Substitutions in a nanobody against a DUF3990 domain-containing protein

The target is a DUF3990 domain-containing protein from the Terrabacteria group: MSDVPTSELVTLYHGTSVDSALDILNNGLNIDKLTALQSGGAEQLGTGWYAAFDPEVAWFFASLAPGAQQGYTVVEARVPQAELHDMEANGLVVRSRIAGVPFDAGQYRFVPSAFEQLNRIVEFRPYRESSQ

The starting nanobody, numbered sequentially along its chain, is: EVQLVESGGGVVQPGGSLRLSCAASGFTESIYRMYWYRQAAGIERELIASIFRSGRTFYVDSVKGRFTISRDNSENTMYLQMNSLRAEDTGLYYCAADVSYPTTVVEYYKKYWGQGTLVTVSS

Here is the predicted structure of the unmutated complex.
Amino acid sequence: MSDVPTSELVTLYHGTSVDSALDILNNGLNIDKLTALQSGGAEQLGTGWYAAFDPEVAWFFASLAPGAQQGYTVVEARVPQAELHDMEANGLVVRSRIAGVPFDAGQYRFVPSAFEQLNRIVEFRPYRESSQ
Amino acid sequence: EVQLVESGGGVVQPGGSLRLSCAASGFTESIYRMYWYRQAAGIERELIASIFRSGRTFYVDSVKGRFTISRDNSENTMYLQMNSLRAEDTGLYYCAADVSYPTTVVEYYKKYWGQGTLVTVSS
């Protein structure tokens, strides 16, 4: 059960091309642009929008995204913890794994039917890489 | 502007070793990830190894155990130690690097390439 004021936020990271990142920041997730929303990699473990808990994983997949040759970046998604829990319980987000990468790449996959809800509850922000 | 310069290529017999270097210069920000690619004649350029700013490494199966990538962030130089070389390792070896670019909206990376250094493994 999600109650206000459950204000704790979980930060997730989505890596993609600059163009896709700007579209997400300006317009949110759009199911008609699903191919452009998916992270890189030869194989996807299911249709949806992928986000990682670790920004390094997100940066890696950003580098493989369609259009990444023109530049790639990471979008930060701040999701209320209670909403994320409810979505997971209702099958709107699942944990997925990608083999054949330099990381043990646990990440969330949000199914397309979750996009409308995500657009209402998520704050999308540019991710700023720390100095170093 | 951004410049990547490979060195260390040459001719070596099967079973031999070479050490490649890649020096990066001309950037104003940081380098997230550096790569070695190779290209044999008539074949597409293939990734063989990479190293992140953190020091984490990635290798394709064909070079695991034989090649070692390392990085000196203070000198912005990357190395590839190649041992137990085989004829199929012959090719042009390219360095690449992902360089950060801040803008008013996003910070992003863009990949840059060196000119390549030739490795020939021949008896």
């Amino acid at each position: 059960m999600s109650d206000v004021p459950t204000s704790e936020l979980v930060t997730l990271y989505h890596g993609t091309s600059v163009d896709s990142a700007l579209d997400i920041l300006n317009n949110g997730l759009n199911i008609d642009k699903l191919t452009a929303l998916q992270s890189g990699g030869a194989e996807q473990l299911g249709t949806g929008w992928y986000a990682a808990f670790d920004p390094e994983v997100a940066w890696f997949f950003a580098s493989l995204a369609p259009g990444a040759q023109q530049g790639y970046t990471v979008v930060e998604a701040r999701v209320p913890q209670a909403e994320l829990h409810d979505m997971e319980a209702n099958g709107l987000v699942v944990r997925s794994r990608i083999a054949g990468v330099p990381f043990d790449a646990g990440q969330y996959r949000f199914v397309p039917s979750a996009f409308e809800q995500l657009n209402r509850i998520v704050e999308f922000r540019p991710y700023r890489e720390s100095s170093q | 502007e951004v410049q990547l310069v490979e060195s260390g290529g040459g001719v070596v017999q099967p079973g031999g070793s070479l050490r490649l270097s890649c020096a990066a210069s001309g950037f104003t920000e940081s380098i997230y990830r550096m790569y070695w690619y190779r290209q044999a004649a008539g074949i597409e350029r293939e990734l063989i190894a990479s190293i992140f700013r953190s020091g984490r490494t990635f290798y394709v199966d064909s070079v695991k155990g034989r090649f070692t990538i390392s990085r000196d962030n203070s000198e912005n130089t990357m190395y590839l130690q190649m041992n137990s070389l085989r004829a199929e390792d012959t090719g042009l070896y390219y360095c690449a690097a992902d360089v950060s670019y801040p803008t008013t909206v996003v910070e992003y990376y863009k990949k840059y390439w060196g000119q390549g250094t030739l490795v020939t493994v021949s008896s």

All structures and changes in binding described here come from computation, not measurement.

In round 1, D98E/Y108R/Y109N is predicted to reduce affinity sharply compared with the starting design. Originally, binder D98 hydrogen-bonds to target Y72, Y108 rests on target V18 and G71, and Y109 lies against target W59 and Y72. The variant cannot be placed reliably, so losing two aromatic rings from CDR3 is only a possible cause. The starting sequence remains the working design.

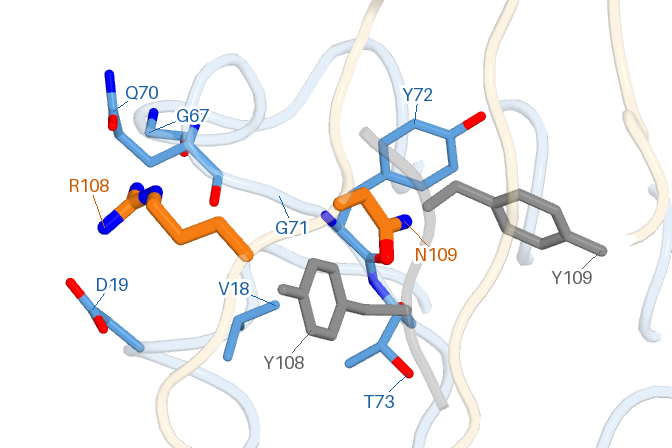
Y109N and Y108R are laid onto the earlier pose near target V18, G71 and Y72, with old side chains gray, new ones orange and target residues blue. These views use one predicted model apiece and draw its polar contacts as dashes; the description keeps to bonds found in a majority of the models.

In round 2, F52L/F58Y/D98I is expected to weaken binding greatly. The two CDR2 phenylalanines together cover the nonpolar target loop V101 to F103, and isoleucine cannot make the side-chain hydrogen bond that binder D98 offers target Y72. No dependable pose emerges to show which change matters.

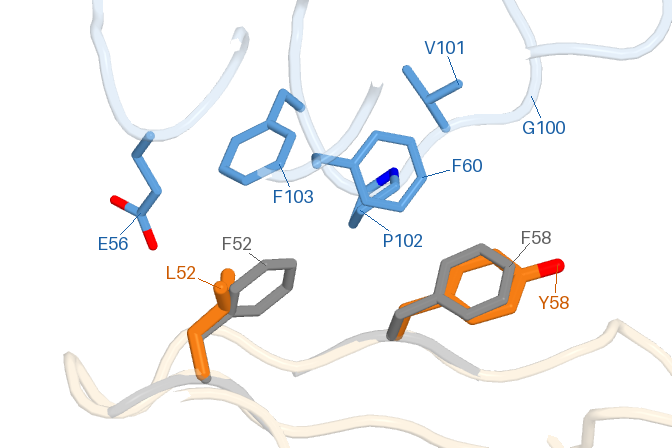
F52L and F58Y are overlaid on the earlier pose beside target V101, P102 and F103.

After F52Y/F58V/E107P in round 3, the predicted affinity is much lower. The same phenylalanines change, along with binder E107, whose backbone hydrogen-bonds to target T73. Proline restricts the backbone and lacks an amide hydrogen, which might disturb that pairing, but the variant's placement is too uncertain to tell.

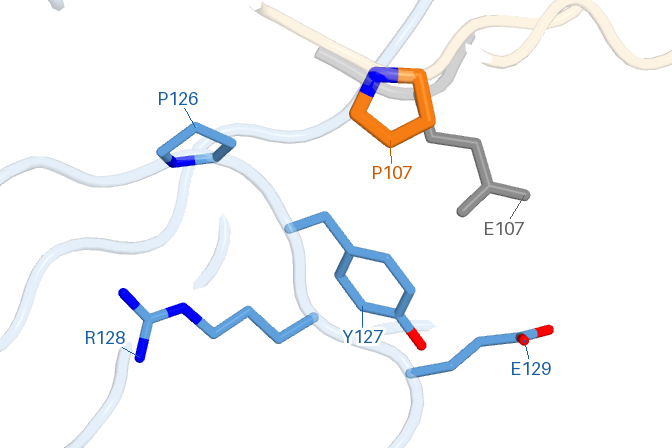
E107P is shown with target P126, Y127, R128 and E129.

The F52L/V106L/Y109W variant of round 4 looks, as modelled, like a worse binder than the working design. Binder L106 gains contact with target L22 and P126, and W109 keeps the tyrosine's partners. However, the pose shifts: binder L52 only grazes target E56, where phenylalanine lay against target P102 and F103, and binder R56 also leaves F103. These losses may outweigh the gains, and the starting design stays.

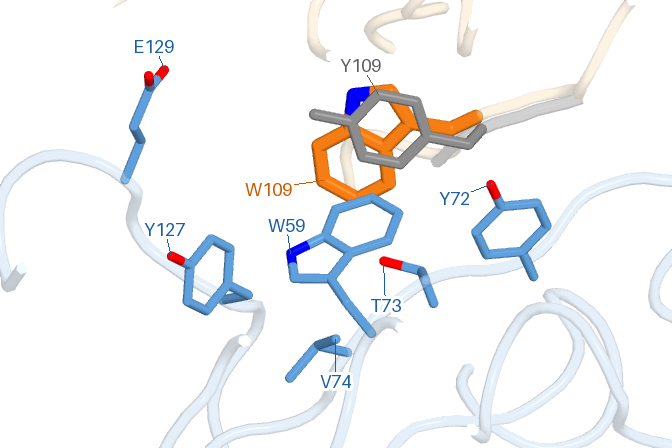
Y109W is shown with target W59, Y72 and E129.

In round 5, Y32L/S100L/Y109A is predicted to enhance affinity over the working design. Binder L32 keeps contact with target W59 and adds E129, and L100 reaches both where serine had no stable partner. Binder A109 gives up W59 but retains the backbone hydrogen bond to target Y72. Elsewhere, binder R56 gains a salt bridge to target D54, and T103 a backbone hydrogen bond to target R128. Leucines plausibly suit the broad indole of W59, though no substitution is tested alone. All three are carried forward.

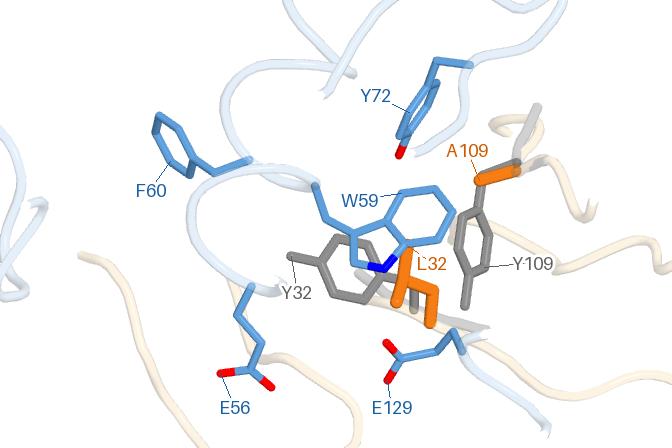
Y109A and Y32L are shown with target W59, Y72 and E129.

In round 6, F58Y/E107D/A109L is expected to weaken binding substantially. Binder Y58 adds a hydrogen bond to the backbone of target V101, and L109 reaches target W59. The shorter D107 forms a salt bridge with target R128 but loses target S130, while binder S54 and R56 lose polar bonds to target E56. The new contacts apparently fail to cover these losses, and the variant is dropped.

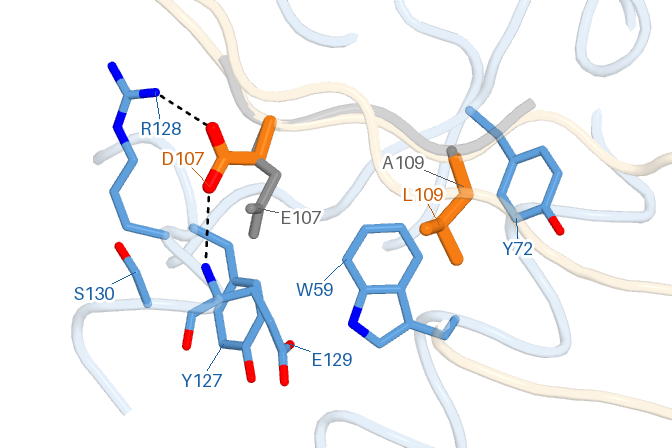
E107D and A109L are shown with target W59, Y72, R128 and S130.

After L32I/V106W/A109I in round 7, the computed affinity is far lower. In the working design, binder L32 meets target W59 and E129, A109 sits against target Y72, and V106 skims a mostly nonpolar patch around target L22 and P126. Tryptophan may overfill that space, or the beta-branched isoleucines may fit poorly, but there is no trustworthy pose to check.

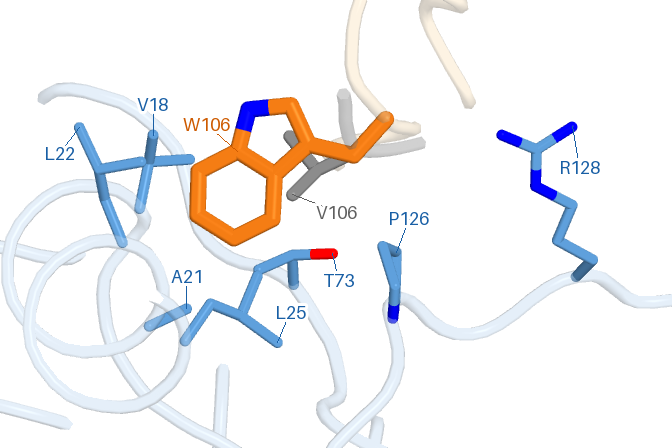
V106W is shown with target V18, L22, L25 and P126.

The K111R variant of round 8 looks like a better binder than the working design in the prediction. Lysine has no persistent partner, whereas arginine brushes target S63 and Y72. Its guanidinium group offers more ways to hydrogen-bond, but such light contact does not clearly explain the gain. R111 joins the working design.

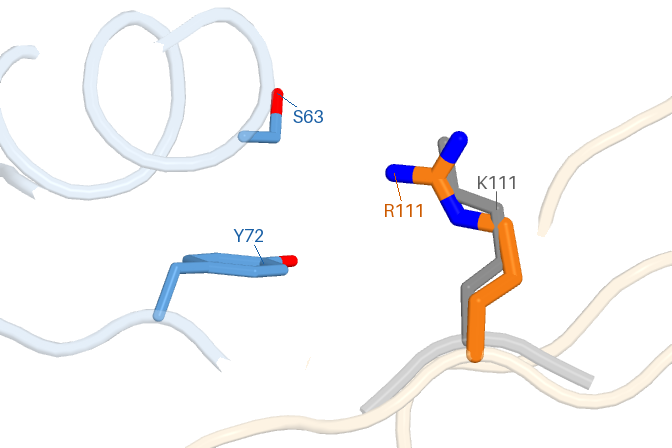
K111R is shown with target S63 and Y72.

In round 9, R33I/T57I/D98L is predicted to enhance affinity relative to the working design. Binder I33 lies against target W59 and F60, where arginine met only F60. Binder L98 trades the aspartate's hydrogen bond to target Y72 for contact with target W59 and S63, while position 57 still only grazes target P102. Binder Y35 and L47 also settle onto F60, with Y35 hydrogen-bonding to S63. Replacing two charges with hydrocarbon probably suits this aromatic helix face, although the individual effects are not separated. All three substitutions are kept.

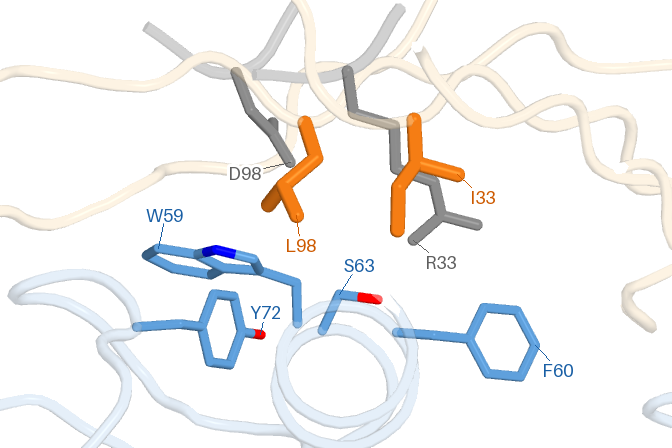
D98L and R33I are shown with target W59, F60, S63 and Y72.

In round 10, L32W/I33Y/A109V is expected to weaken binding severely. All three binder positions touch target W59 in the working design, and each becomes larger. Crowding is a reasonable guess, but the variant yields no reliable complex.

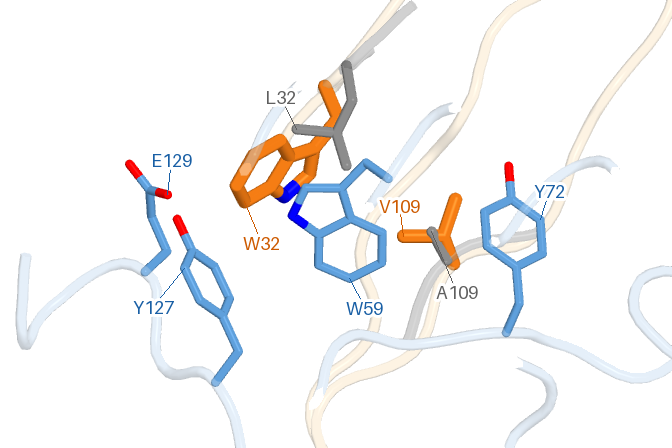
A109V and L32W are shown with target W59, Y72 and E129.

After A109R in round 11, the predicted affinity is much lower. Arginine keeps the backbone bond to target Y72 and adds a salt bridge to target E129. Yet binder L100 loses target W59 and E129, L32 loses E129, and binder E107 ends up near that residue's like charge. The long side chain seems to displace packing worth more than its salt bridge, so alanine stays.

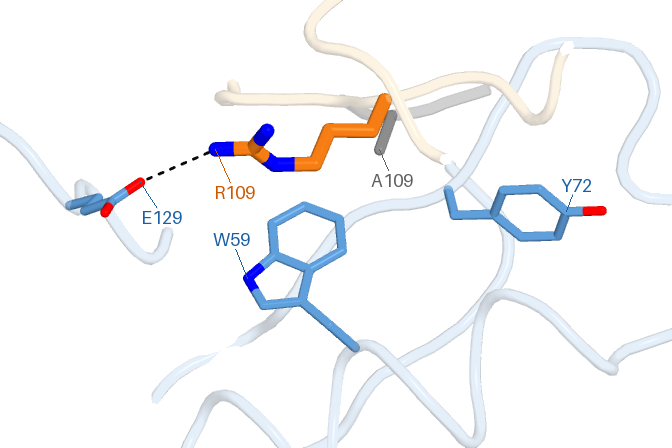
A109R is shown with target W59, Y72 and E129.

The E107W variant of round 12 is modelled as a worse binder than the working design. Tryptophan preserves the backbone bond to target T73 and leans on target Y127 and E129. It forfeits the glutamate's salt bridge to target R128 and hydrogen bonds to target E129 and S130. This suggests that the polar end of the target chain is better served by a carboxylate than by a large ring.

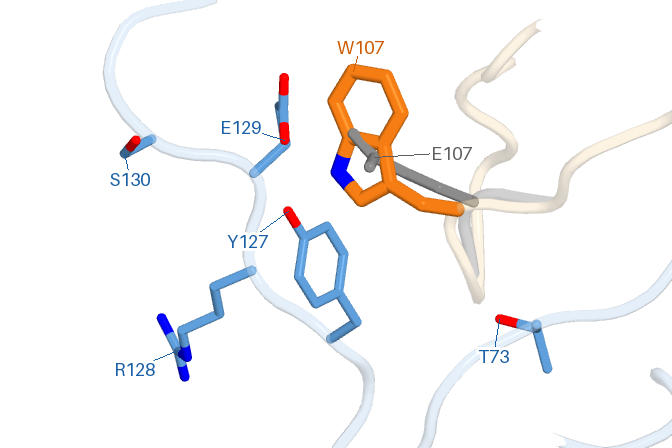
E107W is shown with target T73 and Y127 through S130.

In round 13, Y35G/F58P/L100G is predicted to reduce affinity greatly against the working design. Binder Y35 and F58 both rest on target F60, and L100 on target W59 and E129, whereas none of their replacements holds a lasting contact. Uncovering the aromatic pair is a likely cause, though glycine and proline could also disturb the binder's fold.

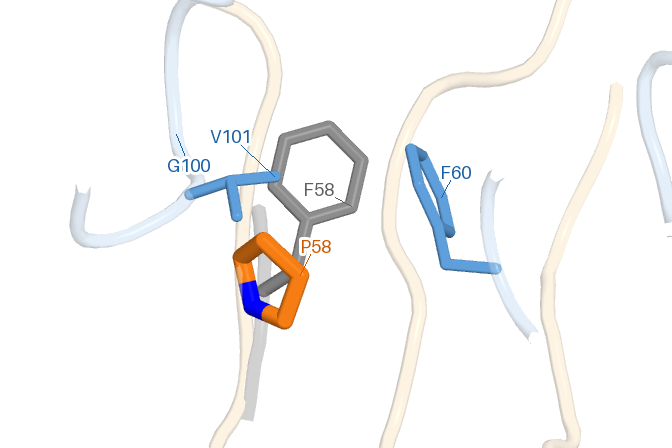
F58P is shown with target F60, G100 and V101.

In round 14, A109L is expected to weaken binding markedly. Leucine keeps alanine's contacts and adds packing against target Y72. Elsewhere, binder L98 leaves target W59, E107 loses its salt bridge to target R128, and S54 loses its backbone bond to target E56. As with arginine, extra bulk here appears to unsettle other parts of the interface.

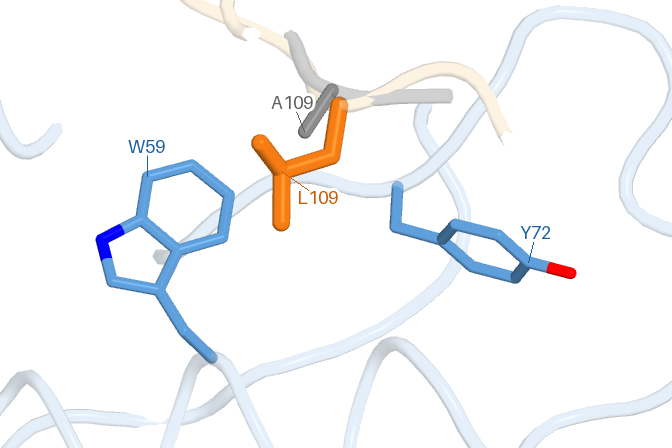
A109L is shown with target W59 and Y72.

After E107D/A109L/K110L in round 15, the computed affinity is far lower. Binder D107 again falls short of target S130, L109 spreads onto target Y72 and T73, and position 110 stays marginal near target Q70 and G71. Binder L32 also loses target E129. Since A109L alone produces a large predicted loss, the other two substitutions cannot be judged from this result.

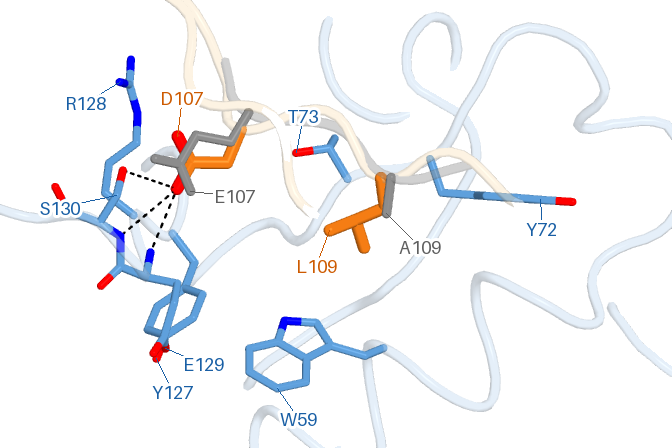
E107D and A109L are shown with target W59, Y72, T73, R128 and S130.

The best design is that of round 9, which carries Y32L/R33I/T57I/D98L/S100L/Y109A/K111R and is predicted to bind far better than the start, with a confidently modelled interface: EVQLVESGGGVVQPGGSLRLSCAASGFTESILIMYWYRQAAGIERELIASIFRSGRIFYVDSVKGRFTISRDNSENTMYLQMNSLRAEDTGLYYCAALVLYPTTVVEYAKRYWGQGTLVTVSS

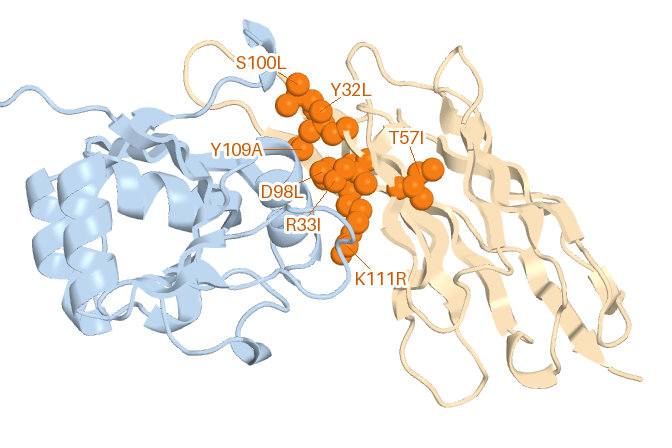
The whole final complex shows the target in pale blue and the binder in pale orange, with side chains that differ from the start as orange spheres.

The predictions favor a binder that surrounds target W59 and F60 with nonpolar side chains: medium-sized aliphatics at binder positions 32, 33, 98 and 100 against W59, with I33, Y35, L47, F52 and F58 covering F60. Polar contacts border this core. Binder R56 pairs with target D54 and E56, R53 pairs with target E129, and R111, preferred over lysine, hydrogen-bonds to the backbone of target S63 in the final model. The CDR3 backbone bonds to target Y72, T73 and R128.

Within that loop, the predictions favor glutamate at 107, which reaches both target R128 and S130, and a small alanine at 109 alongside the leucines at 32 and 100. The clearest things to avoid are leucine or arginine at 109 and tryptophan at 107, each tested alone. Combined substitutions also argue against enlarging the side chains around target W59 or stripping those that cover W59 and F60.